The target was a DUF1934 domain-containing protein from Bacillaceae, possibly a single domain of it. Its binding site consisted of strands and adjoining loops, with hydrophobic side chains lying among charged ones. The binder was a 117-residue nanobody, numbered sequentially rather than by an antibody scheme. Nothing here was measured; all structures and outcomes were computed.

Target sequence: MTESTPVQIHVLSEIQNGQEKETIEMNTTGEYIEKGTYSYLRYEETHELGAVKTTVKMNEHEVIVMRSGAITMKQRFIKDTVTLTDYGTPFGKLQLETKTNSLSIKKAELESRLVILYDLQIDVNETHVHKLVITYKEA

Starting nanobody: QVQLAESGGGLVQPGGSLRLSCSASGGAFFIIAMGWYRQAPGKQRELVASISLNSDSKTNYADSVKGRFTISRDNVEKRVYLEMNNLKPEDTAVYYCNAAGLYSRYWGQGTQVTVSS

Computed backbone of the complex, before any changes:
Amino acid sequence: MTESTPVQIHVLSEIQNGQEKETIEMNTTGEYIEKGTYSYLRYEETHELGAVKTTVKMNEHEVIVMRSGAITMKQRFIKDTVTLTDYGTPFGKLQLETKTNSLSIKKAELESRLVILYDLQIDVNETHVHKLVITYKEA
Amino acid sequence: QVQLAESGGGLVQPGGSLRLSCSASGGAFFIIAMGWYRQAPGKQRELVASISLNSDSKTNYADSVKGRFTISRDNVEKRVYLEMNNLKPEDTAVYYCNAAGLYSRYWGQGTQVTVSS
């Protein structure tokens, strides 16, 4: 059965490089869809630079986050695996390495939560440590 | 907040040279590329040159400035330079420093470059 469910979504992204830390946080609404072995979140982010449409495709083995609009990126997370992240800049496409250290999906009756801990490797000597938390519940 | 500080604009004769500088501060370690855009009166803002702040230091140039402009970066700080040689009247514009982060983009206030005899 392929039906969408309205959801409230909270996204928290923490980025750390040494002692420097940046936090990006937002609340929005969207839809949740189960199809085959995958679950999907689809929502829109509002930025100073413009709108971003985001799709999170997930199951127990992997998560794929796709963004388009003011931010363009595609990032695949597989626990303990290095994957390539496509990231769009105003100057062209950049490929970065993502190492997924932890990937956790907890589905509960009132609230579900996706937590991803990963390293984004800029080059051999610069790695940014990320924590991505997406919380969603029926609207 | 990331802030961009630009310098180096001014008035110069055709065939002359200018060097623009831009530095990023206030959380700039999340910036992965920097560059320059320009906007002449009545025209859209256009890319001039860009450089990756990663170790590969990949550069990109608008066709109209290739061979005349050179972008470079500081090895340590989030700072870029635009060396502009053999300047032409059509290079007259406000030049804006731009920085790209993973989730954000930042603009400088702009610096005027005027090429006039």

In the starting model, binder CDR1 residues F29 and F30 lay against target N17, E20 and E22, while binder A33, Y37, L47 and S50 surrounded target F91. CDR2 reached target D123, and CDR3 contacted target Y87, I15 and I24, among others. Each variant was compared with the parent sequence, meaning the best design up to that point.

The first substitution was A33->F in CDR1, where the alanine had touched target F91. For binding to the target, it was predicted to be highly beneficial. The pose shifted, and the new ring contacted target Y87, F91, G92, K93 and L94, while binder F29 and F30 gained contacts around target N17. The phenylalanine probably filled space along a largely hydrophobic surface that a methyl group could not cover. A33->F was carried forward into the parent sequence.

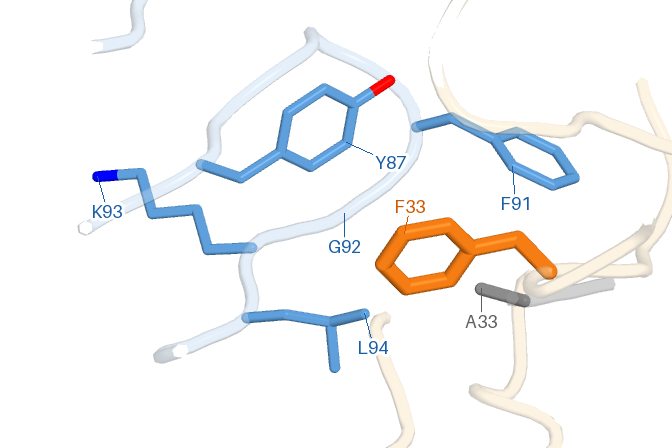
A33->F is shown with the old side chain in gray, the new one in orange, and target Y87, F91, G92, K93 and L94 in blue. These views use one predicted model apiece and draw its polar contacts as dashes; the text follows the consensus of the predictions, so the two can differ.

F29->V replaced a CDR1 ring that rested on target E20 while its backbone hydrogen-bonded to target N17. In this variant, predicted recognition of the target was essentially intact. Valine kept the backbone bond and touched both residues, suggesting that the ring was dispensable. With no clear gain, the parent sequence kept F29.

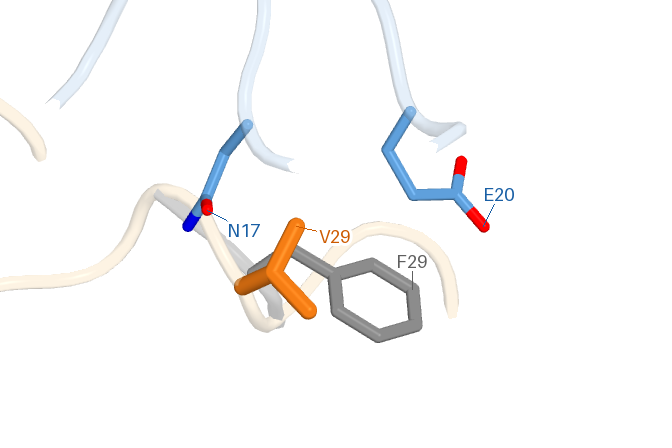
F29->V is shown beside target N17 and E20.

Y103->K altered a CDR3 tyrosine that contacted target I15, I24, H47, R67 and I71 and hydrogen-bonded to R67. The binder bearing it was predicted to engage the target far less tightly than the parent sequence. Lysine formed a hydrogen bond to target S13, but lost the ring's packing and brought a positive charge close to R67. Both poor filling and repulsion probably contributed.

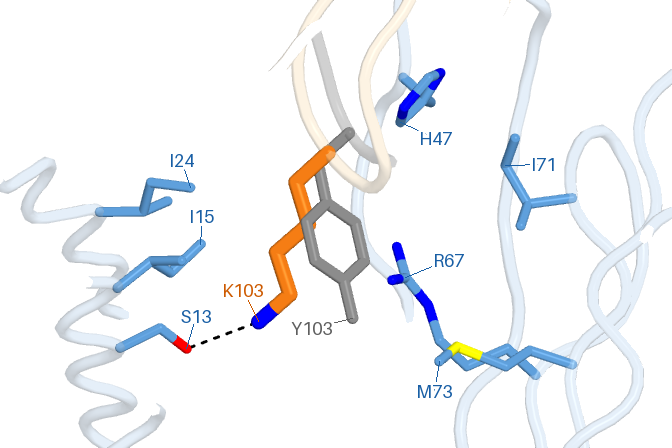
Y103->K is shown among target S13, I15, I24, H47, R67 and I71.

F29->D returned to the CDR1 position next to target N17 and E20. The computed verdict was neutral for binding. Aspartate retained the backbone bond to N17 and still touched E20, despite their like charges. As with valine, the side chain's identity seemed to matter little, and the parent sequence was unchanged.

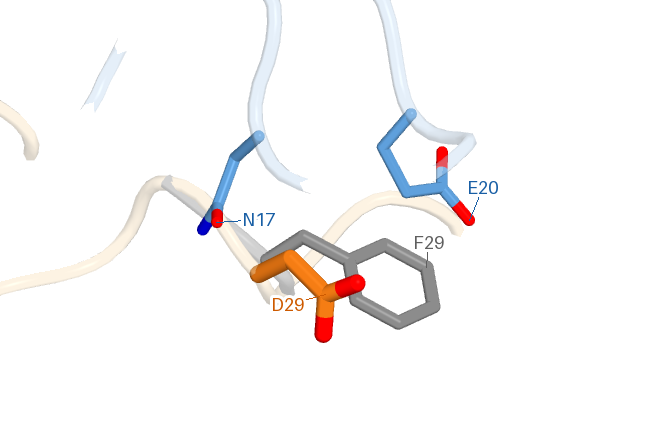
F29->D is shown with target N17 and E20.

G101->F added a ring to a CDR3 glycine whose backbone hydrogen-bonded to target Y87. The substitution was predicted to be harmful for binding. The ring reached target I15, but the backbone bond disappeared, as did the packing of binder L102 against Y87. Accommodating the ring may have displaced this part of the loop.

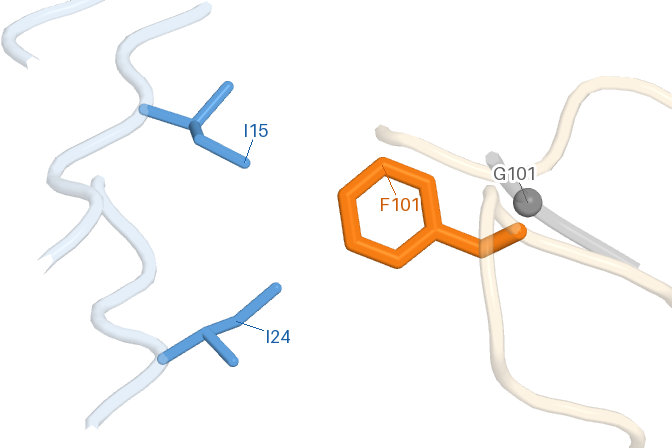
G101->F is shown near target I15 and I24.

G101->S placed a small polar side chain on the same glycine beside target Y87. Modelled recognition of the target was poorer. The backbone bond survived, but binder Y103 lost its hydrogen bond to target R67 and its contacts with target H47 and I71. Even a small addition apparently disturbed the seating of the nearby tyrosine.

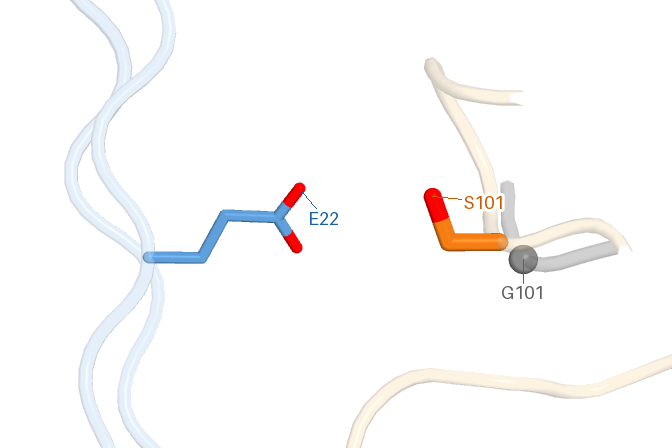
G101->S is shown with target E22.

G101->L put an aliphatic side chain at that Y87-bonded position. This binder was expected to hold the target less tightly than the parent sequence. Leucine kept its own backbone bond, but binder L102 lost its bond to target Y87 and binder F29 its bond to target N17, although some contacts formed elsewhere. With aromatic, polar and aliphatic replacements all faring worse, the loop probably depended on glycine's small size or backbone freedom.

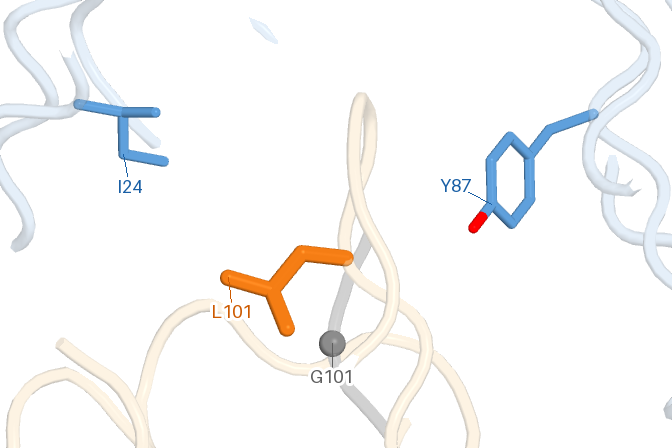
G101->L is shown beside target I24 and Y87.

L102->I moved the branch point of a CDR3 side chain that lay against target Y87, to which its backbone also hydrogen-bonded. The change was computed to destabilize binding. Isoleucine kept both interactions and added contacts with target M73 and L120. However, binder Y103 lost its bond to target R67, and binder I32 and F33 lost touch with target L94 and K93, respectively. Branching nearer the backbone may have gained local packing at the expense of the wider fit.

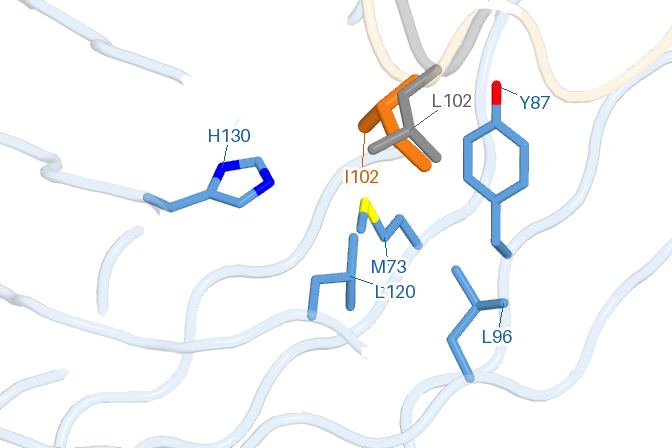
L102->I is shown among target M73, Y87, L96, L120 and H130.

F30->W enlarged a CDR1 ring that spread across target I15, Q16, N17, E20, K21 and E22. For binding, the predicted effect was harmful. Tryptophan contacted a narrower set, target I15, E22 and I24, and the backbone bonds from binder F29 and L102 were lost. The larger ring possibly could not settle on these strands without disturbing its neighbours.

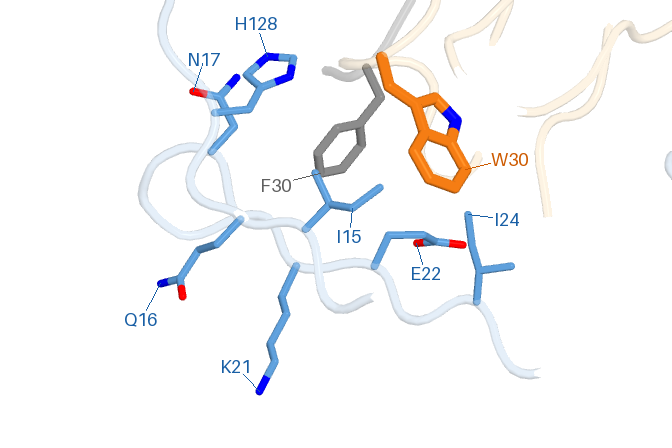
F30->W is shown against target I15, Q16, N17, K21, E22 and I24.

Y103->A removed the CDR3 ring that sat among target I15, I24, H47, R67 and I71. In this variant, predicted recognition was far poorer. Alanine only grazed I24 and H47 and offered no hydrogen bond to R67. Since no charge had been introduced, losing the tyrosine's interactions seemed enough to cause a large penalty.

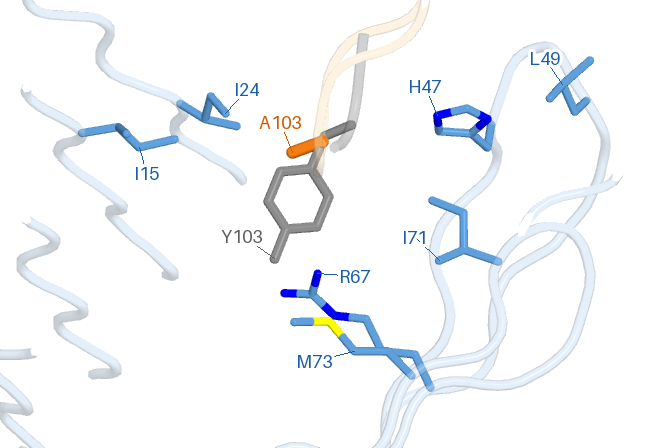
Y103->A is shown among target I15, I24, H47, R67 and I71.

S55->G changed a CDR2 serine that hydrogen-bonded to target D123 through both backbone and side chain. The resulting binder was predicted to engage far less tightly than the parent sequence. Only the backbone bond remained, and CDR1 lost contacts with target N17, E20 and K93. A hydroxyl suits a carboxylate partner, and its removal, together with glycine's flexibility, probably loosened this anchor.

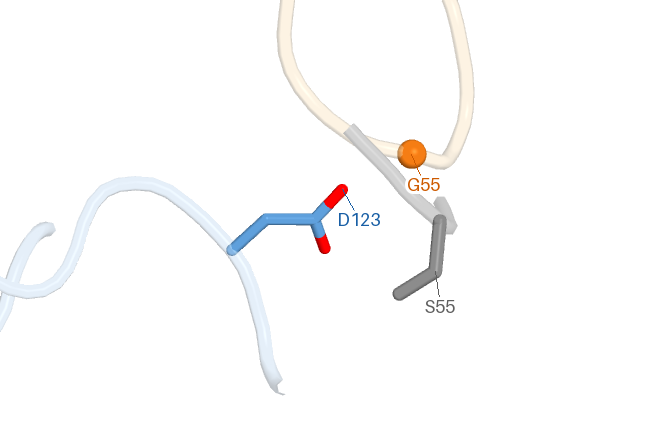
S55->G is shown beside target D123.

Y103->V put a short branched side chain in place of the tyrosine that spanned target I15, I24, H47, R67 and I71. The modelled verdict was destabilizing for binding. Valine contacted only I24. It presumably preserved some hydrophobic packing but lacked the reach to fill the site or bond to R67.

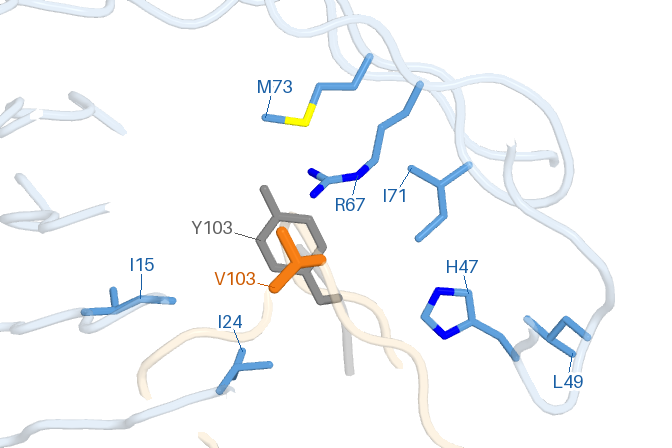
Y103->V is shown with target I15, I24, H47, R67 and I71.

F30->H placed a smaller, more polar ring where phenylalanine had covered target I15 to N17 and E20 to E22. For binding, it was predicted to be inconsequential, and it was not retained. Histidine touched only I15 and E22, but the pose shifted and binder F29 picked up target I15, Q16 and K21. That neighbour may have compensated, although the contacts did not clearly explain why histidine was tolerated and tryptophan was not.

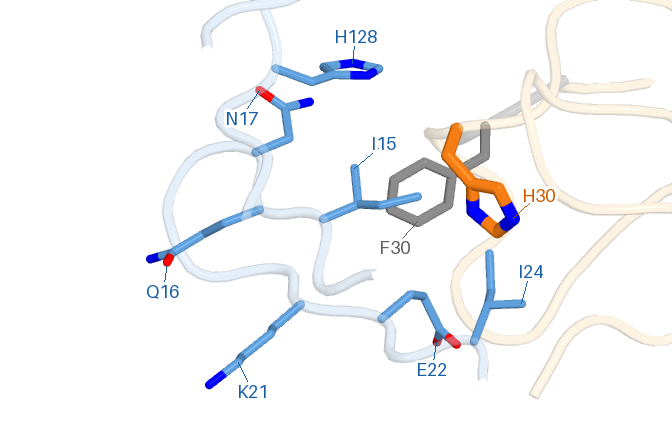
F30->H is shown against target I15, Q16, N17, K21 and E22.

S52->L enlarged a CDR2 residue that had only brushed target L94. Computed recognition of the target was far poorer. Leucine made fuller contact with L94, but binder F33 lost target K93, binder F30 lost target E20, and binder F29 lost its bond to target N17. The added bulk may have crowded F33, which also lay against L94, and unsettled CDR1.

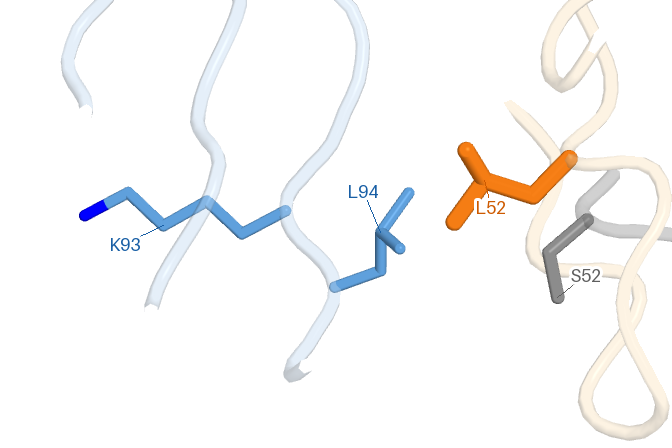
S52->L is shown beside target K93 and L94.

R105->T shortened a CDR3 residue that touched target L49 and made a backbone hydrogen bond to target E48. This binder was expected to engage about as tightly as the parent sequence. Threonine contacted target I71 instead, in a shifted pose with rearranged CDR1 contacts. The arginine's length and charge thus appeared nonessential, though R105 stayed in the parent sequence.

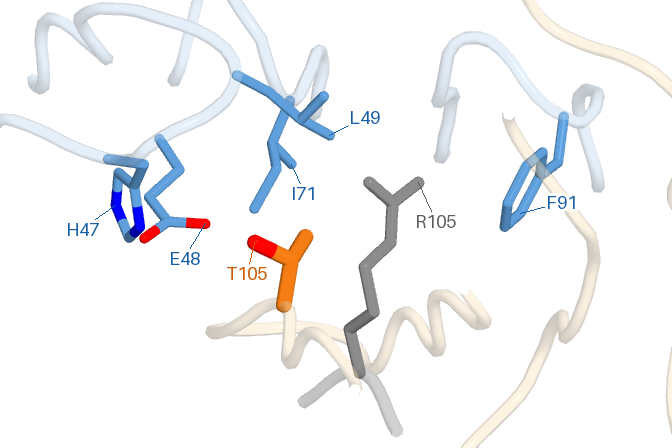
R105->T is shown among target H47, E48, L49, I71 and F91.

G35->A added a methyl group to a CDR1 position in marginal contact with target F91. The prediction was that it destabilized binding. Alanine met F91 more fully, while binder R105 lost its backbone bond to target E48. The space around F91 may already have been snug, but the contacts gave little explanation.

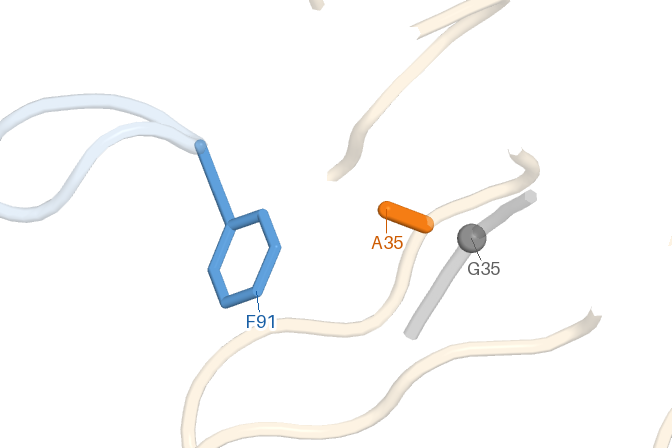
G35->A is shown next to target F91.

Y103->L exchanged the tyrosine contacting target I15, I24, H47, R67 and I71 for a sizeable aliphatic residue. This was predicted to harm binding. Leucine touched H47 and R67, but missed the isoleucines and the hydrogen bond. Like valine, it cost less than alanine or lysine, suggesting that hydrophobic bulk replaced only part of what tyrosine supplied.

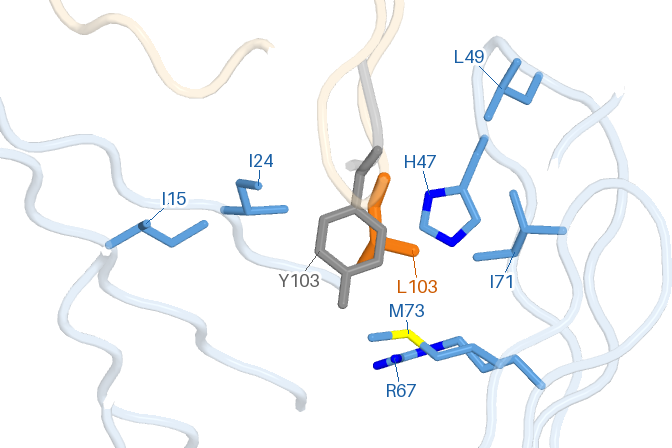
Y103->L is shown among target I15, I24, H47, R67 and I71.

Y106->K replaced a CDR3 tyrosine that only skimmed target E22. In this variant, predicted recognition of the target was better. Lysine made no persistent target contact. Binder F30, however, gained a backbone hydrogen bond to E22 and contact with target H128, while binder F29 moved from target N17 and E20 to E22. A positive charge near this acidic strand may have helped at a distance, though no direct contact established that. Y106->K was carried forward.

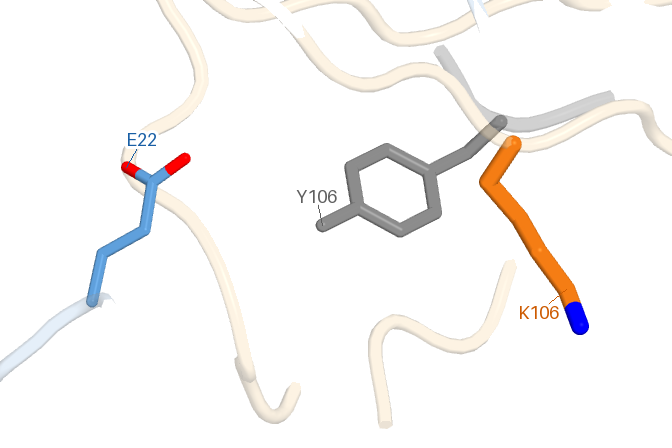
Y106->K is shown with target E22.

The best design overall was A33->F/Y106->K. It was predicted to bind far better than the starting nanobody, and its interface was modelled with confidence.

Final nanobody: QVQLAESGGGLVQPGGSLRLSCSASGGAFFIIFMGWYRQAPGKQRELVASISLNSDSKTNYADSVKGRFTISRDNVEKRVYLEMNNLKPEDTAVYYCNAAGLYSRKWGQGTQVTVSS

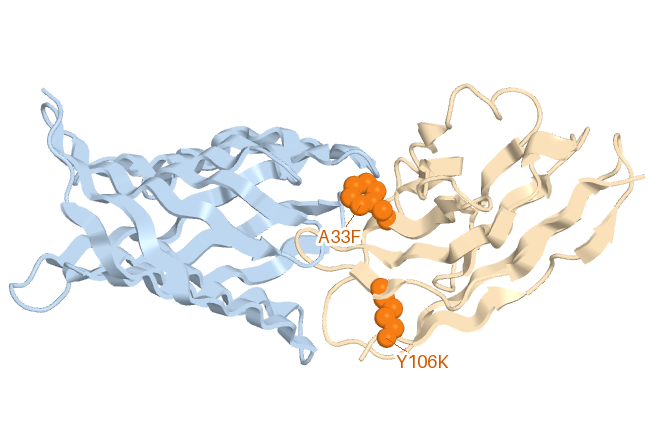
The whole final complex is shown with the target in pale blue, the binder in pale orange, and the A33->F/Y106->K side chains as orange spheres.

Taken together, the predictions favored a binder with phenylalanine at 33, covering target Y87 and F91 to L94, and tyrosine at 103, combining hydrophobic packing with a hydrogen bond to target R67. They also favored a serine hydroxyl at 55 for target D123, and glycine at 101 followed by leucine at 102 to hold the CDR3 backbone against target Y87. Binder position 30 accepted phenylalanine or histidine, and lysine was preferred over tyrosine at the peripheral position 106. Positions 29 and 105 tolerated the replacements tried.

The predictions disfavored replacing binder Y103, especially with alanine or with a positive charge beside target R67, and removing the hydroxyl of binder S55. They also disfavored isoleucine at 102, tryptophan at 30, and added bulk at G35, S52 or G101. Several of those substitutions gained a local contact while others were lost elsewhere, so extra bulk appeared useful only where the interface had room for it.